# A nanobody against a PEGA domain: reviewing the interface one side chain at a time

The site on this target, a PEGA domain-containing protein from an unclassified Caudoviricetes virus, gives a binder little bulky hydrocarbon to hold. Its strands display threonines, cysteines, an asparagine and a few charged groups, and the adjoining loops are mostly small residues. The chemical problem is to cover this fairly polar surface while compensating the groups that lose their water.

Target sequence: MLLQILPNPGGDPETFDLTFNVTDADGAVEGASVTVDNKTCTTGSAGCCTIKGVAKGEQTVVVSKTGYNDYSSSITVSANDTVSVVLTKG

Starting nanobody (VHH, 116 residues): EVQLVESGGGLVQAGGSLRLSCAASGSIGSIPFMGWYRQAPGKQRVVVASIDNKGNPFYSNSVKGRFTISRDNAKNTVYLQMNSLKPEDTAVYYCWLFDIDDNEYWGQGTQVTVSS

Backbone model:
């Protein structure tokens, strides 16, 4: 006896918006490149930027800027959310 | 259009306290981050503190342990409790917010003057 399980692509939102704040020990980090789900934003003068349409589920956040150690971390995306990232200088 | 209105600045002696507040009004969507910046005469505007919509704060090193940021999401209002004030804290303090569409909004600023 086989049960047919169909995907439910319309049952819950497939994507969410993530807003990032990137800082170091001295304050906000402008010009940092944030990549999630093959989408990228660049932080402005307040150290923030938003990536819209990030796929639900486990995602890797990569943040980089010249002069800083690269940042990489896993997050679980299940709602619109904020992500705070602290960079260290290389 | 979003408007930010600061209040609570003024003149205070060193060692004193002030509480700043800032209410956001207008066509406001989600507000992931709110905060406070300051600009001393002849200097660049720099972050003092910020806070995400979950209540997680960030403080610059110069104010850690002396200032406390908080926000009331229902009122779209951010607060800065400033204790143990020093003359070096003298500046115009600006309320700031960052929305989900990458727009930044700034208040007109409120003067804080700390005399010795």
């Amino acid at each position: 006896m086989l049960l047919q399980i169909l995907p439910n692509p319309g049952g819950d939102p497939e994507t969410f918006d993530l807003t990032f704040n990137v800082t170091d020990a001295d304050g906000a980090v402008e010009g940092a490149s944030v990549t999630v789900d093959n989408k990228t934003c660049t932080t402005g003068s307040a150290g923030c930027c938003t990536i819209k349409g990030v796929a639900k589920g486990e995602q890797t956040v990569v943040v980089s800027k010249t002069g800083y150690n690269d940042y990489s971390s896993s997050i679980t995306v299940s709602a619109n959310d904020t992500v705070s990232v602290v960079l260290t200088k290389g | 259009e979003v408007q930010l209105v600061e209040s609570g600045g003024g003149l205070v002696q060193a060692g004193g306290s002030l509480r700043l507040s800032c209410a956001a009004s207008g066509s406001i969507g989600s507000i992931p981050f709110m905060g406070w910046y300051r600009q001393a005469p002849g200097k660049q505007r720099v972050v003092v503190a910020s806070i995400d919509n979950k209540g997680n704060p960030f403080y610059s090193n110069s104010v850690k342990g002396r200032f406390t940021i908080s926000r009331d999401n229902a009122k779209n209002t951010v607060y800065l409790q400033m204790n143990s004030l020093k003359p070096e804290d003298t500046a115009v303090y600006y309320c700031w917010l960052f929305d989900i569409d990458d727009n930044e909004y700034w208040g007109q600023g409120t003067q804080v003057t700390v005399s010795s």

All complexes here are modeled, and all binding outcomes are predictions rather than measurements. Numbering runs sequentially along each chain, not by an antibody scheme. Each variant makes one replacement in the template, the best design so far, and is compared with it.

## 1. Lys54Tyr

Binder Lys54, in CDR2, forms a salt bridge with target Asp81 and a hydrogen bond to the backbone of target Thr82. Set Lys54Tyr against the template, and the predicted advantage goes to the template by a wide margin.

The variant has no reliable modeled pose, so there are no new contacts to inspect. Tyrosine cannot supply the positive charge that pairs with Asp81, which is a plausible cause. Lys54 stays.

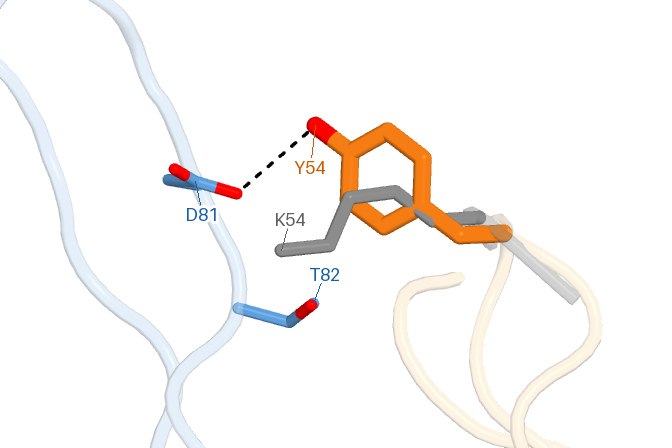
Lys54Tyr beside target Asp81 and Thr82, with the old side chain in gray, the new one in orange and target residues in blue. Each close-up shows one of several predicted models, with close polar atoms joined by dashes; some don't hold up in repeat predictions, and the text doesn't count them.

## 2. Phe33His

Binder Phe33, in CDR1, lies against target Thr19, Phe20, Asn21, Cys48 and Thr82. Should the binder carry Phe33His, its affinity is predicted to fall.

Histidine keeps Thr19, Cys48 and Thr82 but loses Phe20 and Asn21. Binder Pro32 also leaves target Thr19, and binder Asp102 leaves target Cys49. The smaller, more polar ring probably covers this patch less well, and the template keeps Phe33.

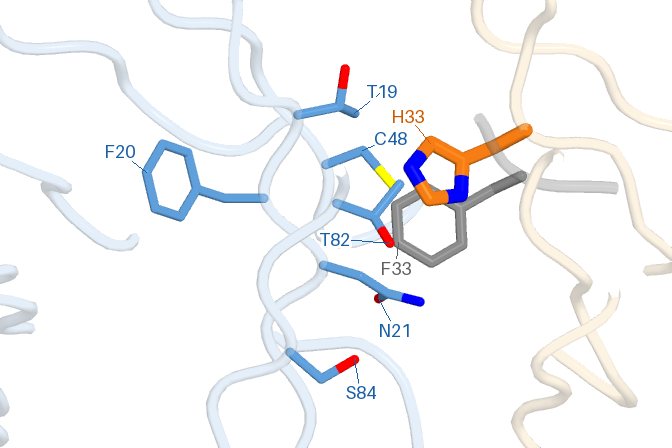
Phe33His among target Thr19, Phe20, Asn21, Cys48 and Thr82.

## 3. Asp102Asn

In CDR3, binder Asp102 rests on target Cys49 and Thr50, hydrogen bonding to both the backbone and the side chain of Thr50. The likely effect of Asp102Asn is that modeled binding gets stronger.

Asparagine retains the backbone bond and the packing against Thr50 but gives up the rest, so added contacts do not explain the gain. A neutral amide may be cheaper to strip of water than a carboxylate that has no salt bridge. This variant becomes the template.

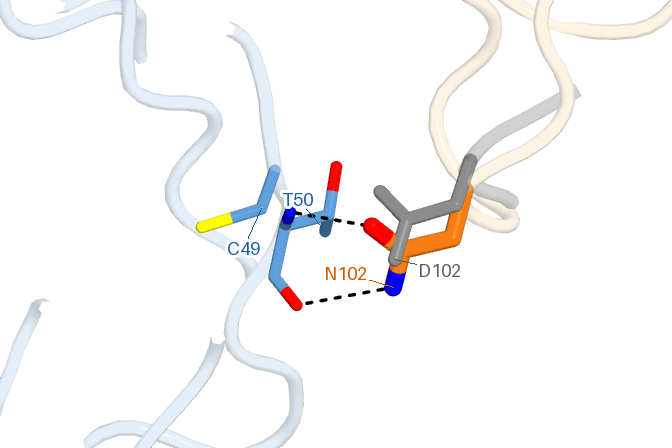
Asp102Asn next to target Cys49 and Thr50.

## 4. Phe33Ser

In the new template, the ring of binder Phe33 contacts target Thr19, Asn21, Cys48 and Thr82. The Phe33Ser variant is predicted to perform far worse than the template.

Modeling yields no dependable arrangement of the complex. Serine removes the whole ring, and its short, polar side chain presumably cannot span residues on separate target strands. Phe33 is retained.

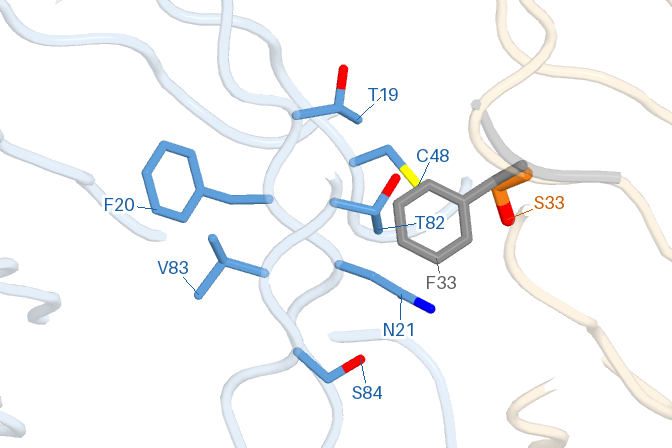
Phe33Ser with target Thr19, Asn21, Cys48, Thr82 and their neighbors.

## 5. Phe98Tyr

Binder Phe98, in CDR3, sits on target Thr19, Cys48 and Cys49. For binding to this target, Phe98Tyr is computed to be strongly unfavorable.

Tyrosine touches the same residues. Elsewhere, binder Lys54 and Asn102 gain hydrogen bonds to target Thr82 and Thr50, respectively, and binder Phe58 reaches target Gly27, while binder Glu104 loses its bond to target Ser45. These shifts do not account for so large a loss. One possibility is that the added hydroxyl is covered without finding a partner. Phe98 stays.

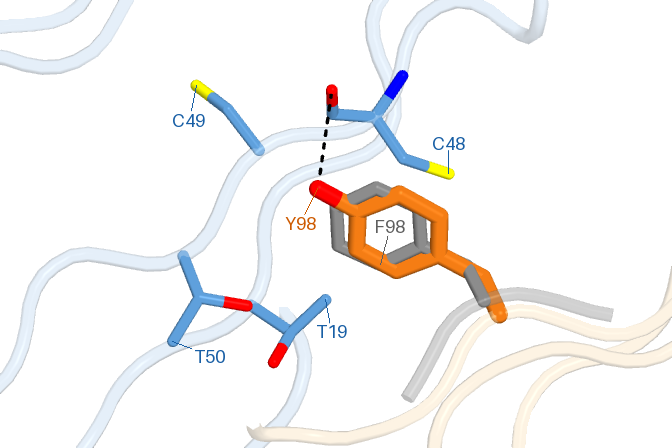
Phe98Tyr against target Thr19, Cys48, Cys49 and Thr50.

## 6. Pro32Gln

Binder Pro32, in CDR1, leans on target Thr19. Between Pro32Gln and the template, predicted binding is roughly a tie.

Glutamine keeps Thr19 and extends to target Thr82, but binder Asp52 loses its hydrogen bond to that same threonine. The gain and loss may cancel, and proline's rigidity does not seem essential. The template keeps Pro32.

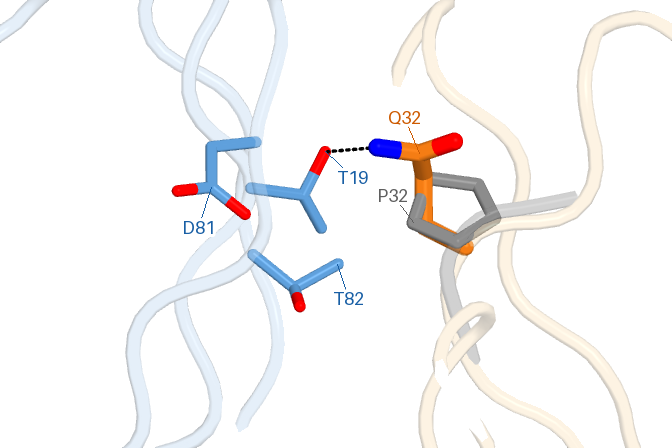
Pro32Gln near target Thr19, Asp81 and Thr82.

## 7. Asn102Tyr

Binder Asn102 lies against target Thr50 and hydrogen bonds to its backbone. With Asn102Tyr, the binder's affinity is expected to fall sharply.

No convincing pose emerges for this variant. A large ring probably cannot fit where a compact polar group meets the target's backbone, and its hydroxyl would lie too far out to make the same bond. Asn102 remains.

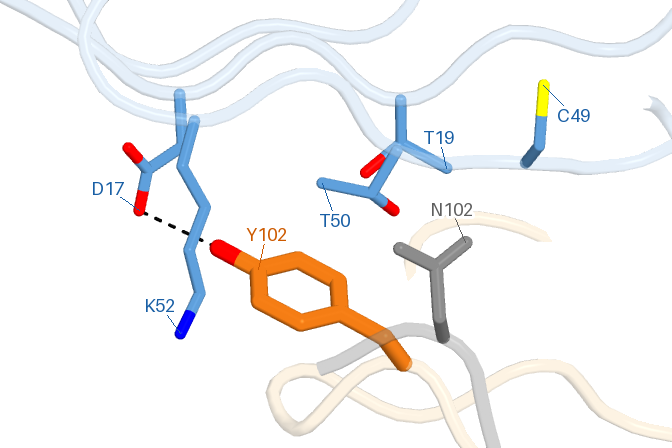
Asn102Tyr with target Asp17, Thr19, Cys49, Thr50 and Lys52.

## 8. Phe33Trp

This replacement enlarges the ring of binder Phe33, which covers target Thr19, Asn21, Cys48 and Thr82. The predicted effect of Phe33Trp is that binding gets much weaker.

Tryptophan keeps all those partners. Binder Tyr37 even gains a hydrogen bond to the backbone of target Ser45, binder Lys54 bonds to target Thr82, and binder Phe58 meets target Gly27. The contacts alone do not explain the outcome, though the larger indole may strain a space suited to phenylalanine. Phe33 stays.

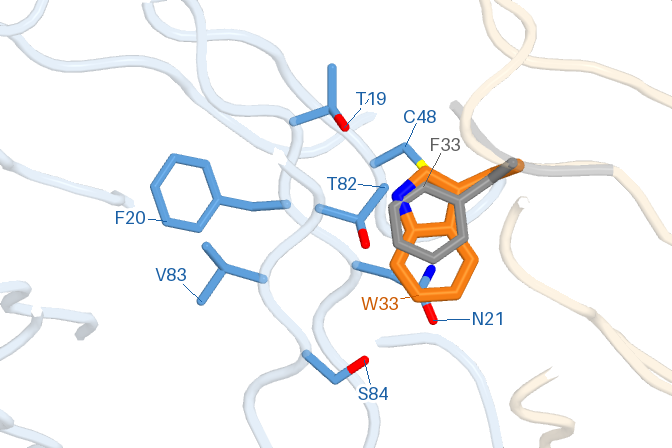
Phe33Trp amid target Thr19, Asn21, Cys48, Thr82 and adjacent residues.

## 9. Ile100Glu

Binder Ile100, in CDR3, presses against target Asp17, and its backbone hydrogen bonds to target Thr50. In the models, the Ile100Glu variant performs far worse than the template.

The Asp17 contact disappears, and the backbone bond moves to target Lys52, with no salt bridge from the glutamate. Lost nonpolar packing is a likely cost, probably compounded by a negative charge near Asp17. Ile100 is kept.

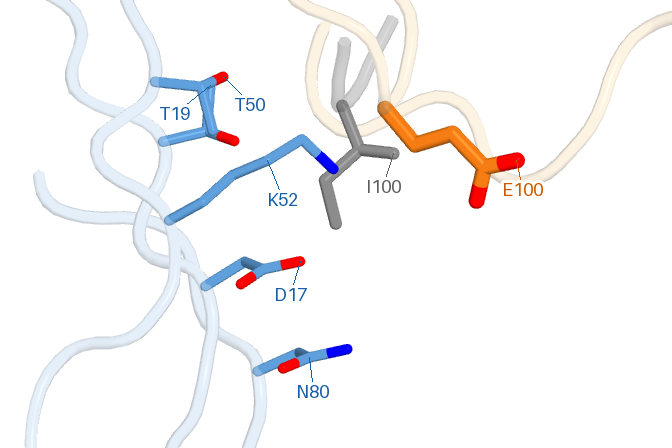
Ile100Glu near target Asp17, Thr19, Thr50 and Lys52.

## 10. Phe33Met

Here a flexible, nonpolar chain replaces binder Phe33, whose partners are target Thr19, Asn21, Cys48 and Thr82. Phe33Met is predicted to be highly unfavorable for binding.

Methionine holds only Asn21 and Cys48, and binder Ile100 loses its backbone bond to target Thr50. Hydrophobicity alone appears insufficient. Since histidine costs less than serine, tryptophan or methionine, albeit in an earlier template, the position seems to need a flat ring close to phenylalanine's size. The template is unchanged.

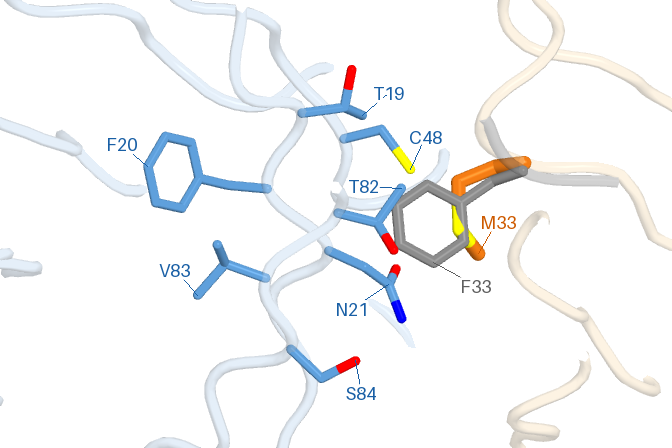
Phe33Met facing target Thr19, Asn21, Cys48, Thr82 and surrounding residues.

## 11. Asp99Met

Binder Asp99, in CDR3, only grazes target Thr50. Comparing Asp99Met with the template, the computed advantage lies with the template.

Methionine is just as peripheral, so the contacts offer no explanation. Aspartate may help shape the loop, or may simply suit an exposed position better than a nonpolar chain does. Asp99 stays.

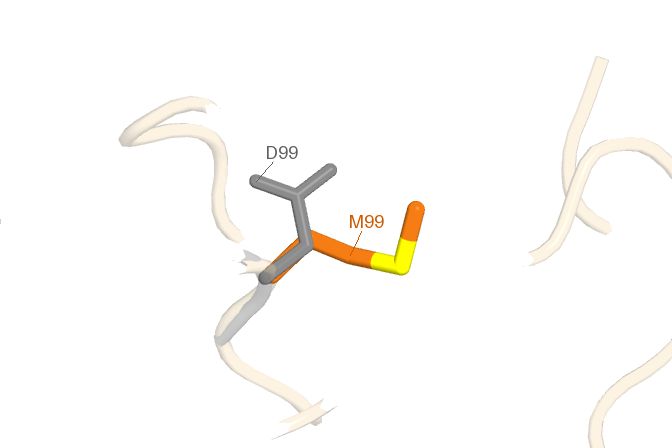
Asp99Met, with no target residue close enough to be drawn.

## 12. Ile100Ser

Binder Ile100 meets target Asp17 with its side chain and target Thr50 through a backbone hydrogen bond. Should the binder carry Ile100Ser, its predicted affinity drops.

As with glutamate, the packing is lost and the backbone bond switches to target Lys52. Serine's milder penalty suggests that losing the nonpolar side chain hurts in itself, and that glutamate's charge adds to the damage. Ile100 remains.

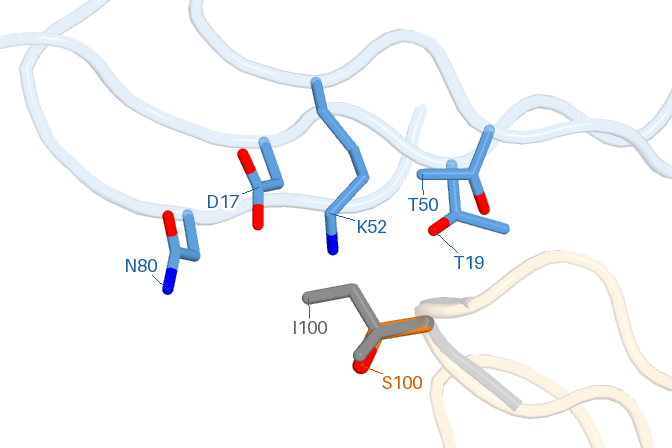
Ile100Ser beside target Asp17, Thr19, Thr50 and Lys52.

## 13. Asn102Glu

A longer, charged side chain replaces binder Asn102, which rests on target Thr50 and bonds to its backbone. The likely effect of Asn102Glu is weaker modeled binding.

Glutamate keeps both interactions and adds target Cys49. Binder Lys54 gains a bond to the backbone of target Thr82 and binder Phe58 reaches target Gly27, while binder Glu104 parts from target Ser45. Both acids trail asparagine despite touching more of the target, which supports a cost for negative charge here. Asn102 is retained.

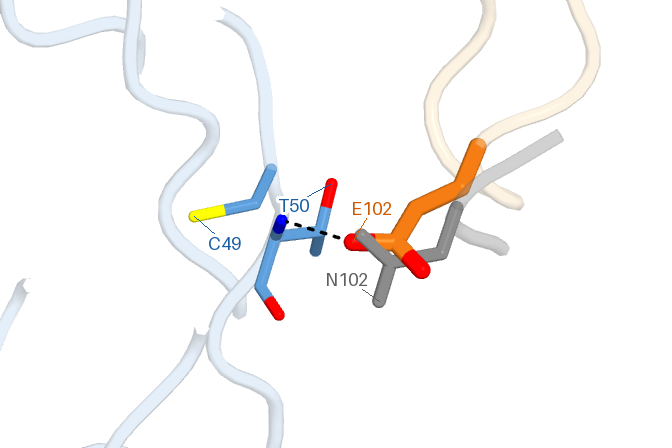
Asn102Glu alongside target Cys49 and Thr50.

## 14. Ser50Lys

Binder Ser50, in CDR2, makes only marginal contact with target Asn21. The Ser50Lys variant is predicted to perform better than the template.

Lysine hydrogen bonds to Asn21 and the backbone of target Ala46, and lies along target Cys48. Binder Tyr37 gains a bond to target Ser45 as binder Glu104 loses one, binder Val47 shifts from target Gly27 to Ala46, and binder Trp96 leaves Cys48. The benefit probably comes from reach, with the long chain spanning a gap and its amino group finding acceptors. Lys50 joins Asn102 in the template.

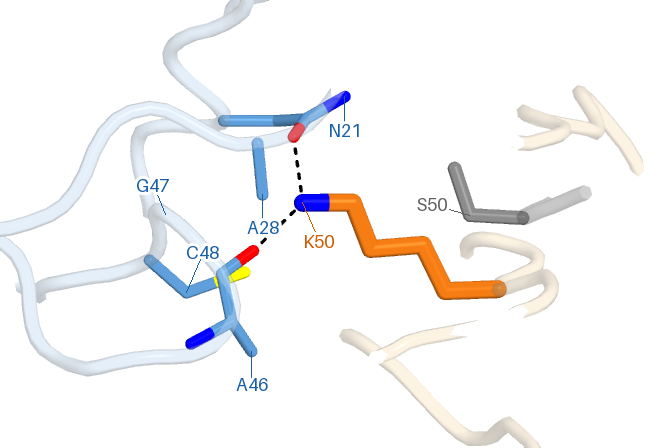
Ser50Lys among target Asn21, Ala28, Ala46, Gly47 and Cys48.

## 15. Ile100Val

In this template, binder Ile100 packs against target Asp17 and Thr50. Ile100Val has essentially no effect on predicted binding.

Valine only brushes target Thr19, Thr50 and Lys52, so close packing on Asp17 appears dispensable. What it shares with isoleucine, unlike serine or glutamate, is a nonpolar, beta-branched side chain, which may help hold the loop's shape. The template keeps Ile100.

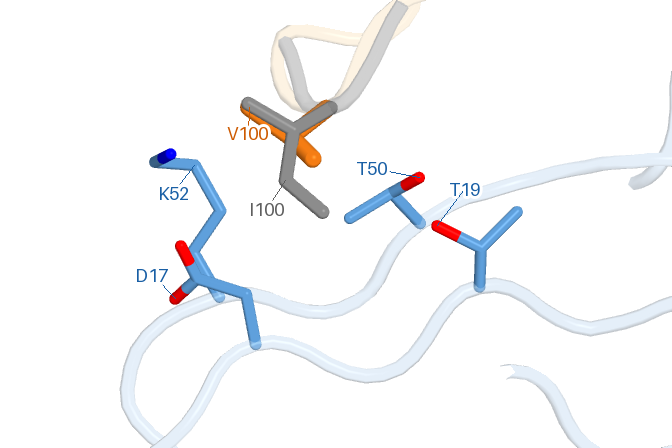
Ile100Val near target Asp17, Thr19, Thr50 and Lys52.

## 16. Phe58Leu

Binder Phe58, in CDR2, now has only slight contact with target Asn21 and Thr23. For Phe58Leu versus the template, the predictions give the template a large advantage.

Leucine skims target Asn21 and Ser84. Binder Asn102 picks up target Cys49, but binder Tyr37 loses its hydrogen bonds to target Ser45 and Ala46, along with its packing on Ala46. The aromatic ring may help seat this face of the nanobody even with little direct contact. Phe58 stays.

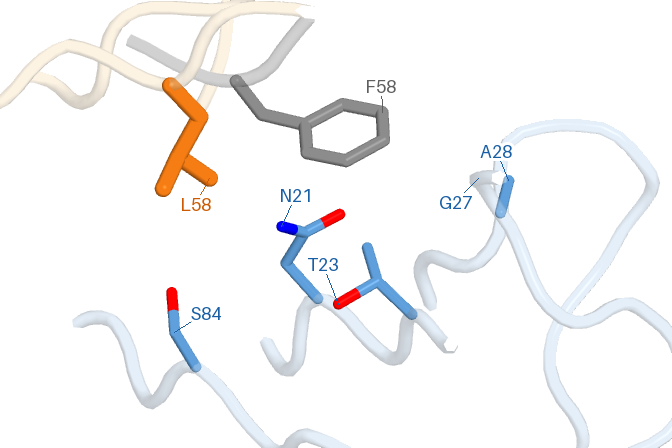
Phe58Leu with target Asn21, Thr23, Gly27, Ala28 and Ser84.

## 17. Phe58Trp

A larger ring replaces binder Phe58, which just reaches target Asn21 and Thr23. With Phe58Trp, the binder's affinity is predicted to rise.

Tryptophan settles onto target Thr23 and Gly27. Glycine has no side chain, leaving backbone open for a flat ring to cover, and the broader indole probably closes a gap that phenylalanine and leucine leave. Trp58 enters the template.

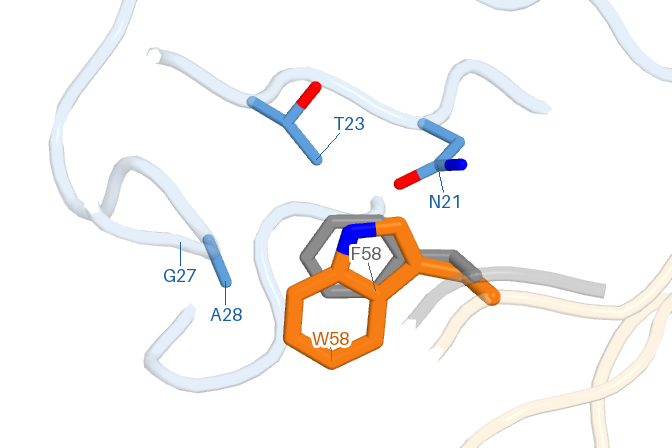
Phe58Trp against target Asn21, Thr23, Gly27 and Ala28.

## The resulting design

The best design combines Asp102Asn, Ser50Lys and Phe58Trp. It is predicted to bind far better than the starting nanobody, and its interface is modeled with confidence.

Final sequence: EVQLVESGGGLVQAGGSLRLSCAASGSIGSIPFMGWYRQAPGKQRVVVAKIDNKGNPWYSNSVKGRFTISRDNAKNTVYLQMNSLKPEDTAVYYCWLFDIDNNEYWGQGTQVTVSS

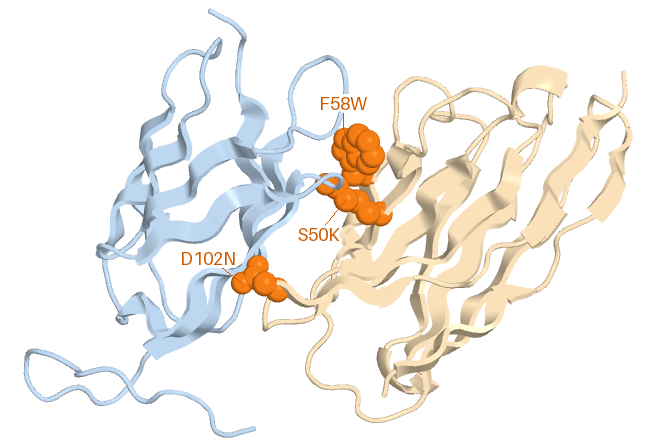
The whole final complex, with the target in pale blue, the binder in pale orange and the side chains that differ from the start as orange spheres.

## What the predictions favor at this site

The predictions favor phenylalanine at binder positions 33 and 98, covering the patch around target Thr19 and Cys48. Smaller, larger and flexible substitutes all fare worse at 33, as does an added hydroxyl at 98. Extra size is favored where contact is loose, with Trp58 over target Thr23 and Gly27, and Lys50 reaching target Asn21 and Ala46.

Around this core, the models prefer Lys54 opposite target Asp81, a compact neutral amide at 102 against the backbone of target Thr50, and isoleucine or valine at 100. Position 32 tolerates glutamine. Binder Asp101 pairs with target Lys52, binder Asp52 bonds to target Thr82, and binder Tyr37, Val47 and Trp96 gather around target Ala46, though none of these binder positions is varied here.

The predictions argue against acids at 100 and 102, serine at 100, tyrosine at 54 or 102, leucine at 58 and methionine in place of Asp99. Added contacts alone are a poor guide on this surface, where the favored side chain seems to be the one that fits the space and leaves no polar group covered without a partner.